Student: The target is a bacterial polymerase beta nucleotidyltransferase domain-containing protein.

Target sequence: MPGKLLKEAKLKKQILKIIFRHIPKETCTIFLFGSLAQNKAYPSSDIDIGIVRDQALKNSLLVKIKQELEQVKTLRDIDVVDFSSIQDKDFLKIALKEVKIWHQTSRSRLDLNNLKKLIAG

Starting nanobody, numbered sequentially: QVQLVESGGGLVQVGGSLRLSCVVSGSVSNLNLIGWYRQAPGKRREMVADILTKSVIYYAGSVKGRFTISRDNAKKTSYLQMNNVKPEDTGVYYCRLNPPDLYWGQGTQVTVSS

This is the structural model for those sequences.
């Protein structure tokens, strides 16, 4: 499905550009989760984006990112979740079972791999 | 600063339907994980449904296919639609919000009668 791949790649680029306007890319890991990450998506399925950093995002910054993402022209709703602030290990096991990394940095001490290890402990 | 208020509980006949609401108020401008939990007398509080995004939802096996969780972020509200209720659905239903901290509502009683 060549047209679908190009559309998703362009959308990924737009979303990352918006996020990186507010968050230095060397300080965060960005990943896809939910139905799109599990290959269970419909054409109108949400785009569920997870963010992991050493520190949780300020709420005002997360709101700005969400507002700017509403301007992306797509039929899909875009949801952004700050996983650095979630404490519920049982939920995290379910949510992080299958993810697709969009951007990963080694500078964050609380990256996706470290988060998965904390859940397993 | 953050309060969760459940409503919509009451008496419902077996096989009937009931819709619970959880309104979040206070200095929270973003709702991440909202959950519904229930507690029958003498039992531990158990998860019923969790919703993280419109499409990332988890149900307890005992309610899957019968209950539907949803959210309206503009109203800071979560809904639990309970259909085809059974006697074992009787209990106090609590709304939970996490993060940044773990917040619970006061609970709303659901009683299923024959």
């Amino acid at each position: 499905m060549p047209g679908k791949l190009l559309k998703e790649a362009k959308l990924k680029k737009q979303i990352l550009k918006i996020i990186f306007r507010h968050i230095p890319k060397e300080t965060c890991t960005i990943f896809l989760f939910g139905s799109l990450a599990q290959n269970k998506a419909y054409p109108s399925s949400d785009i569920d984006i997870g963010i992991v950093r050493d520190q949780a995002l300020k709420n005002s910054l997360l709101v700005k990112i969400k507002q700017e993402l509403e301007q992306v022209k797509t039929l899909r709703d875009i949801d952004v979740v700050d996983f650095s602030s979630i404490q519920d290990k049982d939920f995290l096991k379910i949510a992080l079972k299958e993810v697709k990394i969009w951007h990963q940095t080694s500078r964050s001490r609380l990256d996706l791999n470290n988060l998965k290890k904390l859940i397993a402990g | 600063q953050v309060q969760l208020v459940e409503s919509g509980g009451g008496l419902v006949q077996v096989g009937g339907s009931l819709r619970l609401s959880c309104v979040v108020s206070g200095s929270v401008s973003n709702l991440n994980l909202i959950g519904w939990y229930r507690q029958a007398p003498g039992k531990r509080r158990e998860m019923v449904a969790d919703i993280l995004t419109k499409s990332v939802i988890y149900y307890a096996g005992s309610v899957k296919g019968r209950f539907t969780i949803s959210r309206d972020n503009a109203k800071k509200t979560s809904y639990l639609q309970m259909n085809n209720v059974k006697p074992e659905d009787t209990g106090v239903y609590y709304c939970r919000l996490n993060p940044p901290d773990l917040y619970w509502g006061q609970g709303t009683q659901v009683t299923v009668s024959s």

Tutor: All structures and outcomes here come from computation, not from measurements of binding.

Student: What's the likely effect of L52I/T53L in the binder's CDR2? Neither residue has reliable contacts, since the starting pose is uncertain.

Tutor: Likely a loss in binding. The pose stays uncertain, so contacts cannot explain it. The starting design remains the parent sequence.

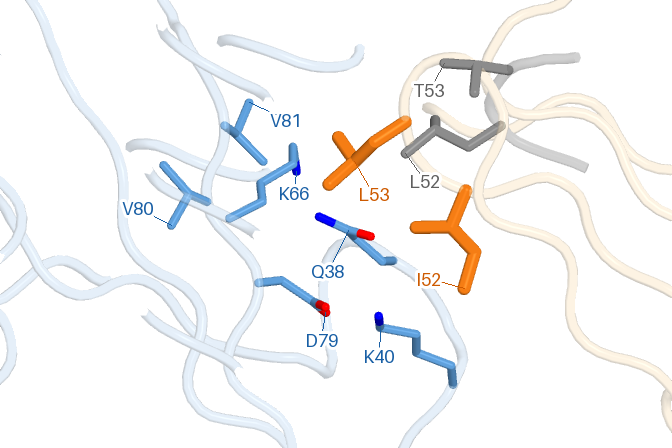
L52I/T53L near target D79, V80 and V81, with the old binder overlaid on the new pose; old side chains are gray, new ones orange and target residues blue. These views use one predicted model apiece and draw its polar contacts as dashes; only those that persist from model to model count as bonds in the text.

Student: How does K54F/R96P, changing CDR2 and CDR3 in that same unsettled binder, fare against the parent sequence?

Tutor: It is predicted to fare worse, again with no dependable pose to interpret.

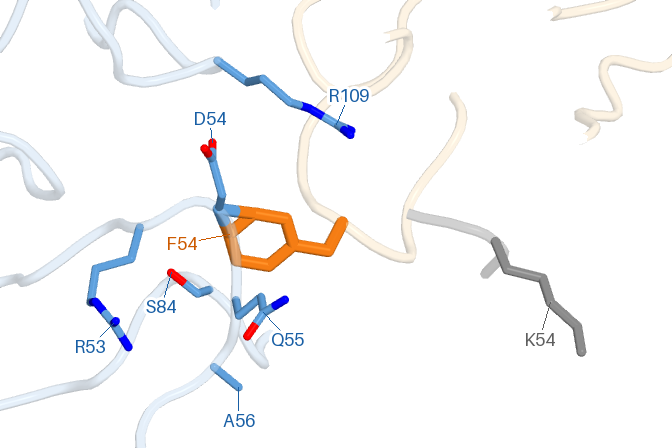
K54F near target R53, D54 and Q55, with the old binder overlaid on the new pose.

Student: What would you expect from D50F/V56Y, at two more CDR2 positions without known contacts?

Tutor: Expect stronger binding, probably. A pose emerges: F50 rests against target F91, while Y56 lies on target F33 and G34 and hydrogen-bonds to Q38. Aromatic rings plausibly suit this nonpolar surface, though their contributions aren't separated. This becomes the parent sequence.

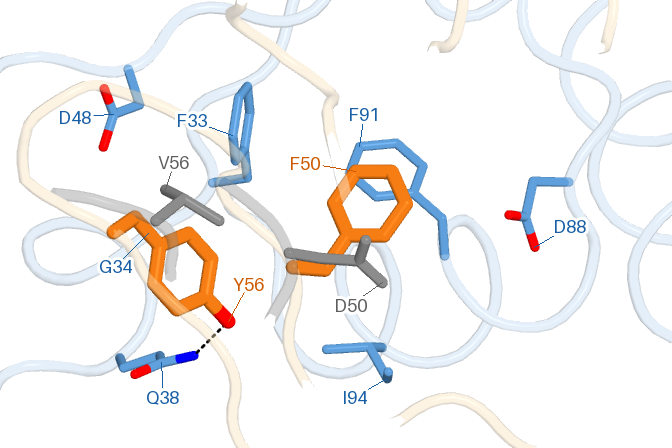
D50F/V56Y with target F33, G34, Q38 and F91.

Student: Binder P99, in CDR3, contacts target S85 and I86. Would binding suffer with P99Q?

Tutor: No, predicted binding actually improves, and we keep it. Q99 makes no consistent contact, but binder N98 gains hydrogen bonds to the backbone of target Q87 and D88, and binder S55 gains one to target D48. Removing proline may let the loop settle better.

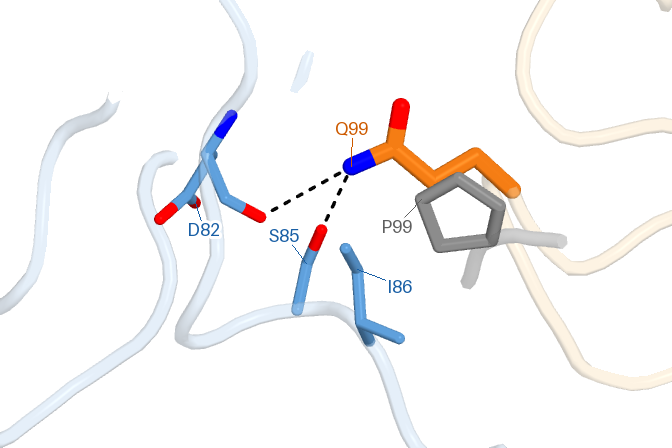
P99Q beside target D82, S85 and I86.

Student: Binder T53 touches target F33, D48 and D79, hydrogen-bonding to D48, and Y56 covers target F33 and G34. Is T53Y/Y56M a worse binder?

Tutor: Yes, far worse in the prediction, with no reliable pose. Tyrosine may crowd position 53, or methionine may poorly replace the ring at 56.

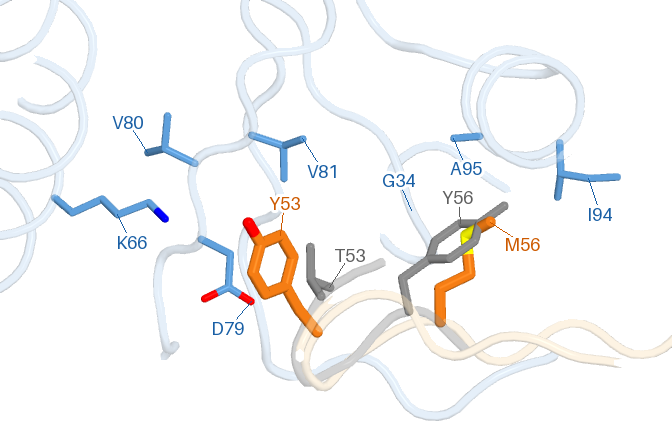
T53Y/Y56M with target G34, D79, V81 and A95.

Student: What's the likely effect of F50L/T53N? Binder F50 now touches target F91 and I94, and T53 bonds to target D48.

Tutor: Likely a large loss, and the pose becomes uncertain. Both mutants that replace T53 in this pose lose it, hinting that threonine fits well, but each carries a second substitution.

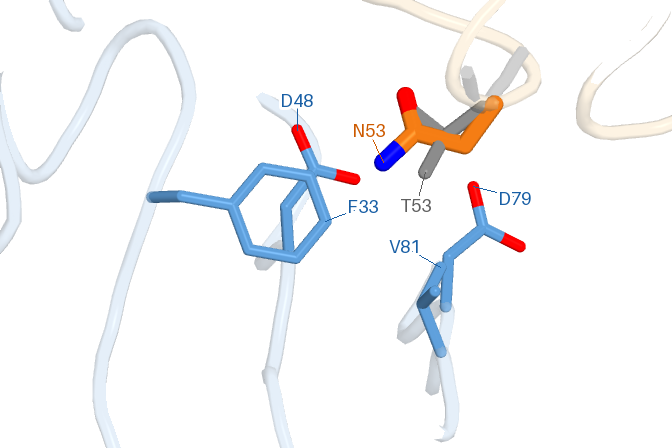
T53N near target F33, D48 and D79, with the mutant overlaid on the earlier pose.

Student: How does Y56I/R96E fare? Binder Y56 sits on target F33 and G34, and R96 forms a salt bridge with target D88.

Tutor: Far worse, by prediction, leaving no trustworthy pose. Glutamate would plausibly repel target D88, and the ring at 56 is gone too.

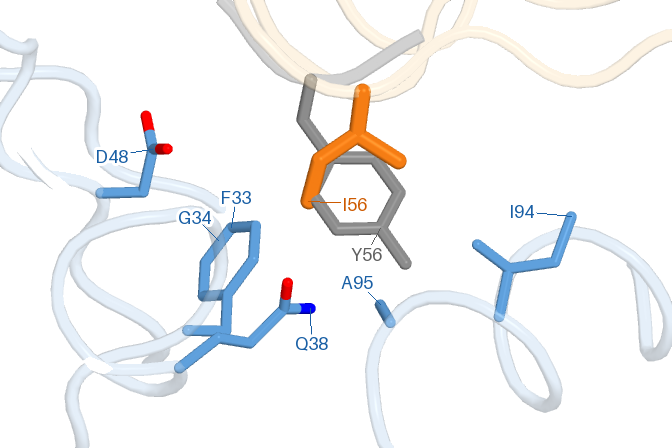
Y56I with target F33, G34 and A95.

Student: What would you expect from G35L/F50Q? Binder G35, in CDR1, only grazes target F91, while F50 contacts F91 and I94.

Tutor: Expect much weaker binding, with no settled pose. Leucine may not fit where glycine did, though the change at 50 could also matter.

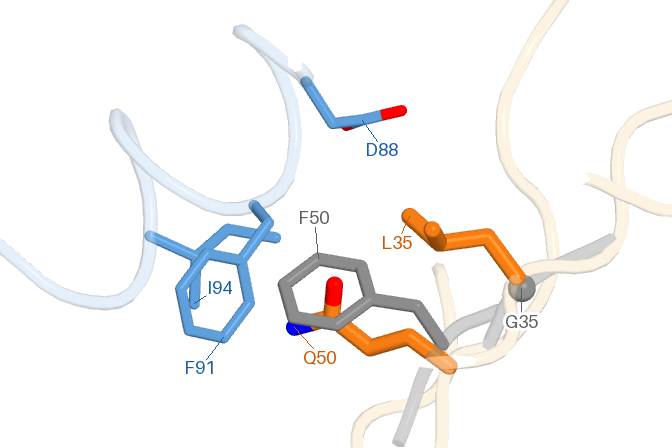
G35L/F50Q with target D88, F91 and I94.

Student: Would binding suffer with N30T/Y58H? Binder N30, in CDR1, has no stable contact, and Y58, in CDR2, leans on target I94.

Tutor: No, it is predicted to improve, making this the parent sequence. H58 still meets I94, and T30 has no stable contact either. Binder L33 and F50 gain contact with target D88, while binder M47 leaves target D90 and F91, and T53 loses its hydrogen bond. These shifts offer no clear explanation.

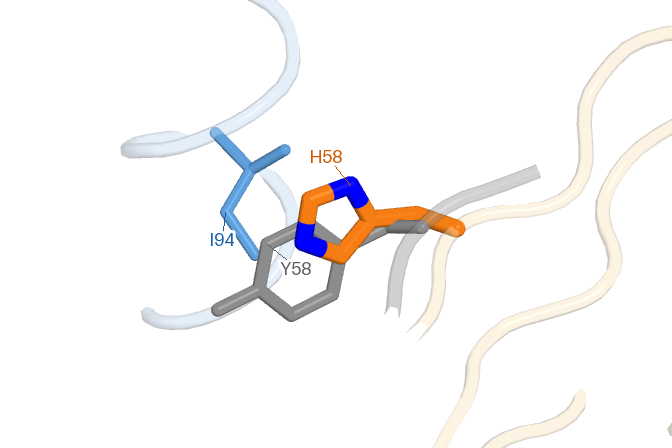
Y58H beside target I94.

Student: Binder L33, in CDR1, touches target D88 and F91, and R96 pairs with D88. Is L33N/R96K a worse binder?

Tutor: Yes, the prediction is far worse. K96 preserves the salt bridge, but N33 only brushes target I86 and F91. That points to lost hydrophobic packing, without clearing lysine of blame.

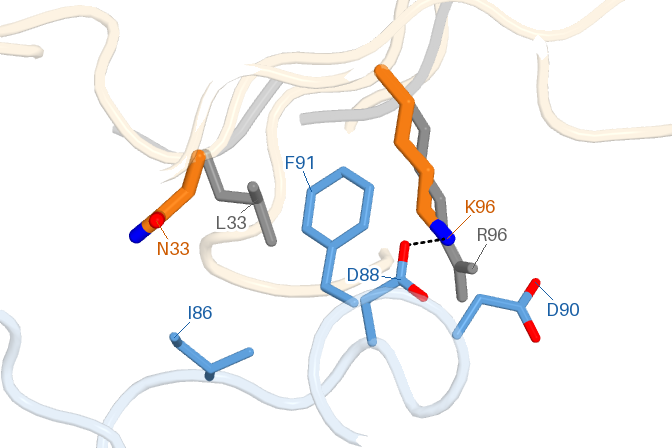
L33N/R96K with target I86, D88 and F91.

Student: What's the likely effect of Y56V/L102D? Binder Y56 now spans target F33, G34, F91 and A95, and L102, in CDR3, touches target Q87 and D88.

Tutor: Likely a loss. The pose shifts, V56 reaches only target F33, and D102 has no lasting contact. Valine covers less surface, and aspartate may be unwelcome near target D88.

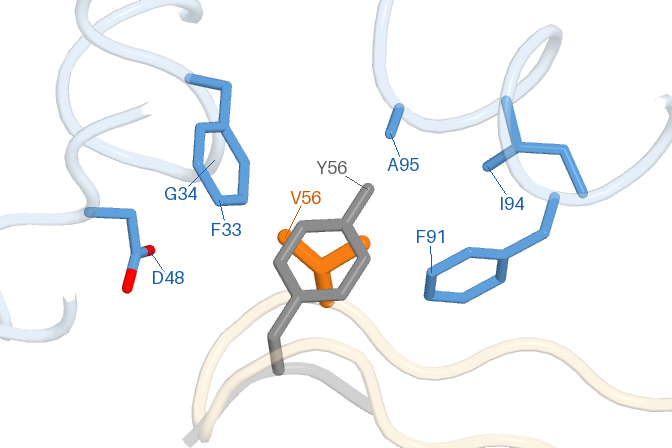
Y56V with target F33, G34, F91 and A95.

Student: How does S55N/P100H fare? Binder S55 hydrogen-bonds to target D46 and D79, and the backbone of P100, in CDR3, to target Q87.

Tutor: It is predicted to fare worse. H100 retains the backbone bond, but N55 keeps only the bond to D46. The shorter serine may fit better between the aspartates.

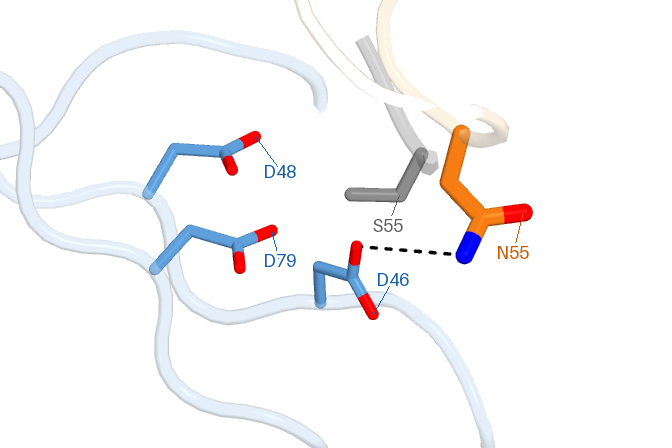
S55N with target D46, D48 and D79.

Student: What would you expect from F50D/Y56V, restoring both starting residues? Binder F50 touches target D88, D90, F91 and I94, and Y56 has its broad contact around target F33.

Tutor: Expect much weaker binding. D50 still touches F91 but sits near the like charge of D88, and V56 loses target G34. Binder T30 gains contacts with target N59 and K66, evidently not enough. Either reversal could be responsible.

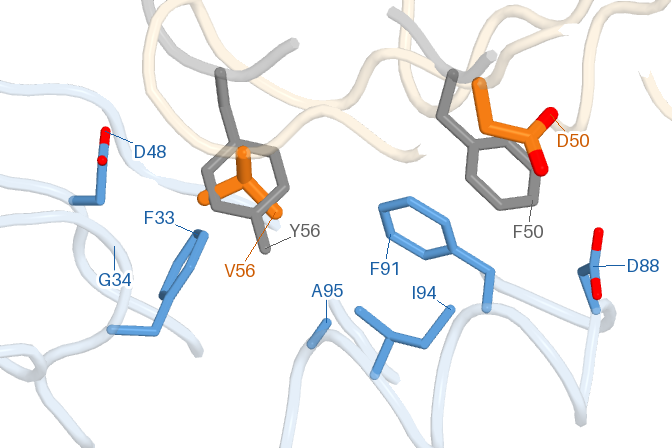
F50D/Y56V with target F33, G34, D88 and F91.

Student: Would binding suffer with Y56S/R96I, which replaces the binder's ring on target F33 and its partner for target D88?

Tutor: Yes, predicted binding suffers. S56 only skims target F33, G34 and D48, and I96 hardly reaches D88. Both the lost packing and the lost salt bridge probably count.

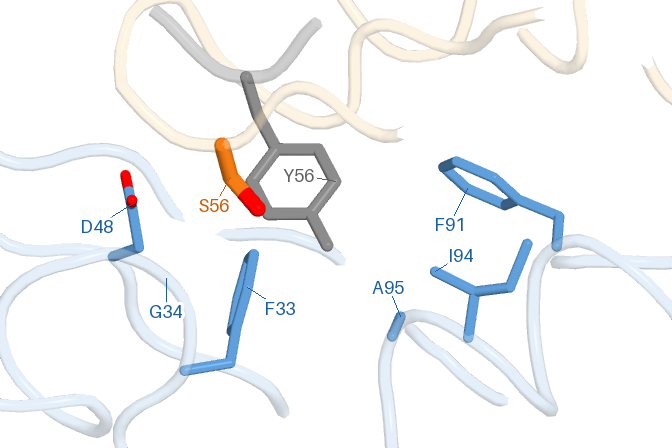
Y56S with target F33, G34 and D48.

Student: Is F50I/P100H a worse binder? F50 contacts target D88, D90, F91 and I94, and P100 has its backbone bond to target Q87.

Tutor: Yes, it is modelled to bind worse. I50 keeps only F91 and I94, H100 has no consistent contact, and binder N98 loses a bond to the backbone of target S85. Both mutants with histidine at 100 decline, though neither isolates it.

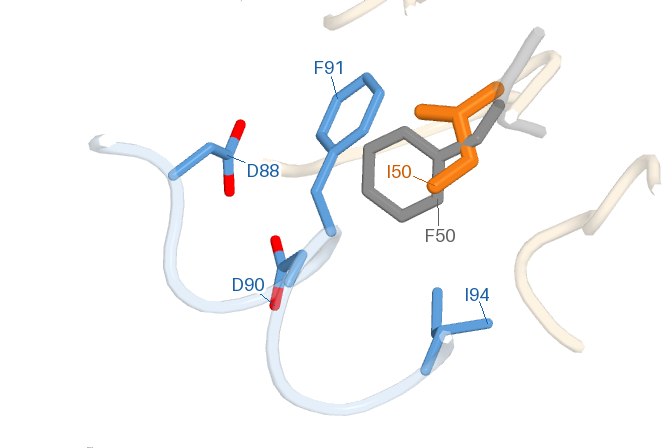
F50I with target D88, D90, F91 and I94.

Student: What's the likely effect of F50D/P100A, with those two binder residues starting from the same contacts?

Tutor: Likely a gain, giving a new parent sequence. D50 touches target F91 and again lies near D88. A100 keeps the bond to target Q87 and adds a backbone-to-backbone bond with S85, while binder S29 and T30 bond to target N59. Alanine has the backbone NH that proline lacks, which may help, though histidine did not form this bond. Position 50 can evidently do without a ring, casting suspicion on Y56V in the F50D/Y56V mutant.

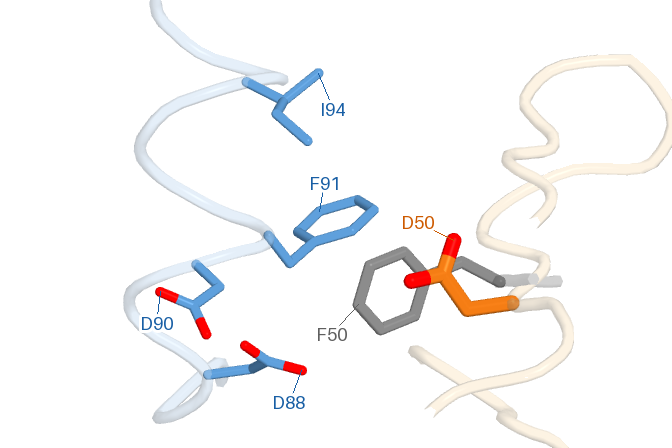
F50D with target D88, D90, F91 and I94.

Student: How does S29L/A100N fare? Binder S29, in CDR1, hydrogen-bonds to target N59, and A100 bonds through its backbone to target S85 and Q87.

Tutor: It is predicted to fare better and becomes the parent sequence. L29 bonds to N59 through its backbone and nestles against target N59, S60 and V63, while binder T30 gains contact with target L62 and V63. N100 keeps both backbone bonds. Extra nonpolar contact with this helix is the likeliest reason, though the substitutions come together.

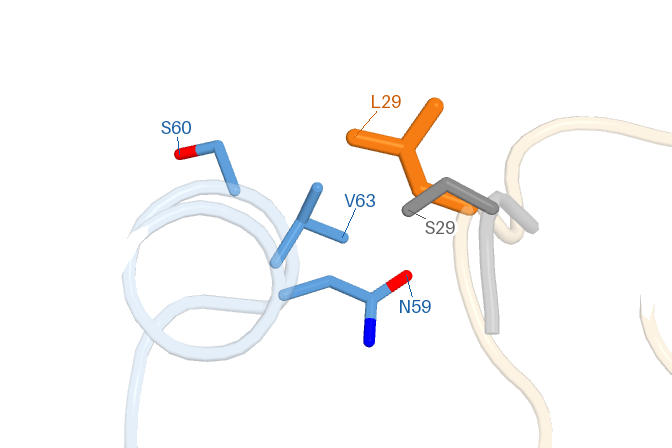
S29L with target N59, S60 and V63.

Student: What would you expect from N32W/K54Q? Binder N32, in CDR1, hydrogen-bonds to target S85 and the backbone of D82, and touches I86. K54 forms a salt bridge with target D77.

Tutor: Expect weaker binding, likely. The binder adopts a different pose, with W32 on target F91 and I94 and Q54 making no stable contact. The new packing apparently cannot replace the polar anchors.

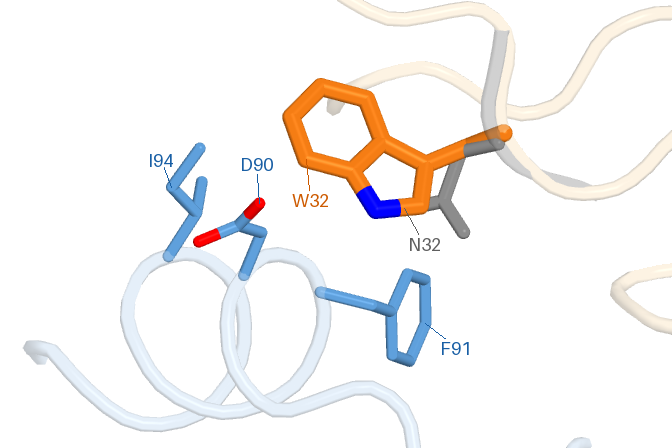
N32W near target D90, F91 and I94, with the old binder overlaid on the new pose.

Student: Would binding suffer with L29E/L33I? Binder L29 lies along target N59, S60 and V63, and L33 touches target F91.

Tutor: Yes, severely in the prediction, and no reliable pose remains. A charge beside target V63 may be costly, and isoleucine's branching may fit poorly against F91.

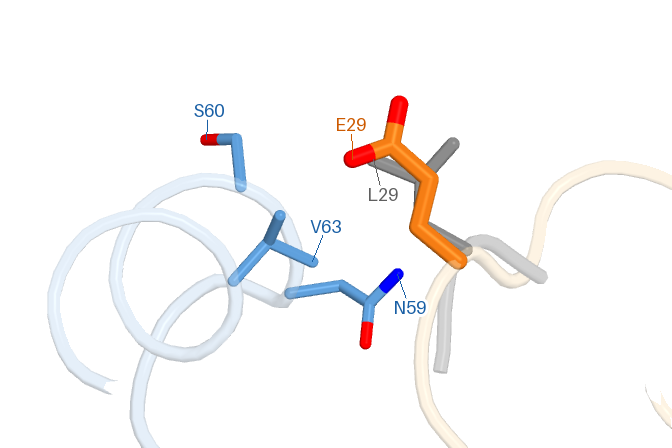
L29E with target N59, S60 and V63.

Student: Which design is best overall?

Tutor: The S29L/A100N mutant, with a confident interface and far better predicted binding than the start. Relative to the start, it carries S29L/N30T/V56Y/Y58H/P99Q/P100N, with position 50 back to aspartate.

Final sequence: QVQLVESGGGLVQVGGSLRLSCVVSGSVLTLNLIGWYRQAPGKRREMVADILTKSYIHYAGSVKGRFTISRDNAKKTSYLQMNNVKPEDTGVYYCRLNQNDLYWGQGTQVTVSS

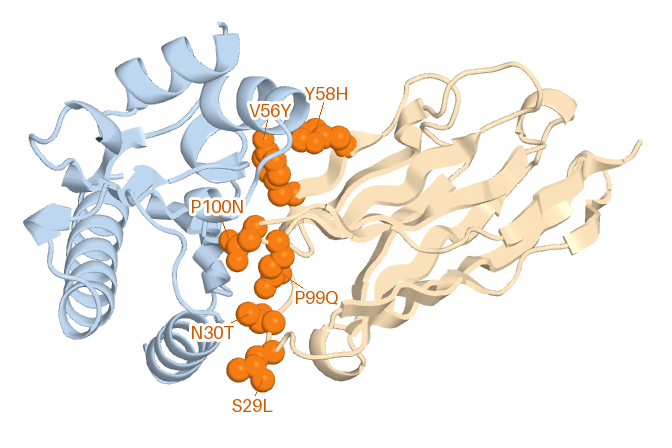
The final complex, with the target pale blue, the binder pale orange and side chains that differ from the start as orange spheres.

Student: What does this target want from a binder?

Tutor: The predictions favor nonpolar cover for target F33, G34, F91, I94 and A95, supplied by binder Y56, L33, L52 and H58. Tyrosine at 56 has the most consistent support, while 50 accepts phenylalanine or aspartate, depending on context. Binder L29 and T30 add packing on the target helix from N59 to K66.

Around these patches, they favor compact hydrogen-bonding side chains: binder T53 and S55 for target D48 and D46, and N32 and N98 for the stretch from target D82 to D88. Positive charges at binder 54 and 96 meet target D77 and D88. The best design has no proline at 99 or 100, and uses alanine's successor at 100, asparagine, for backbone bonds.

They argue against shrinking Y56, replacing L33, adding bulk at 32, 35, 53 or 55, placing histidine at 100, or putting acids at 29, 96 or 102. Those warnings all come from paired substitutions, so each is tentative on its own.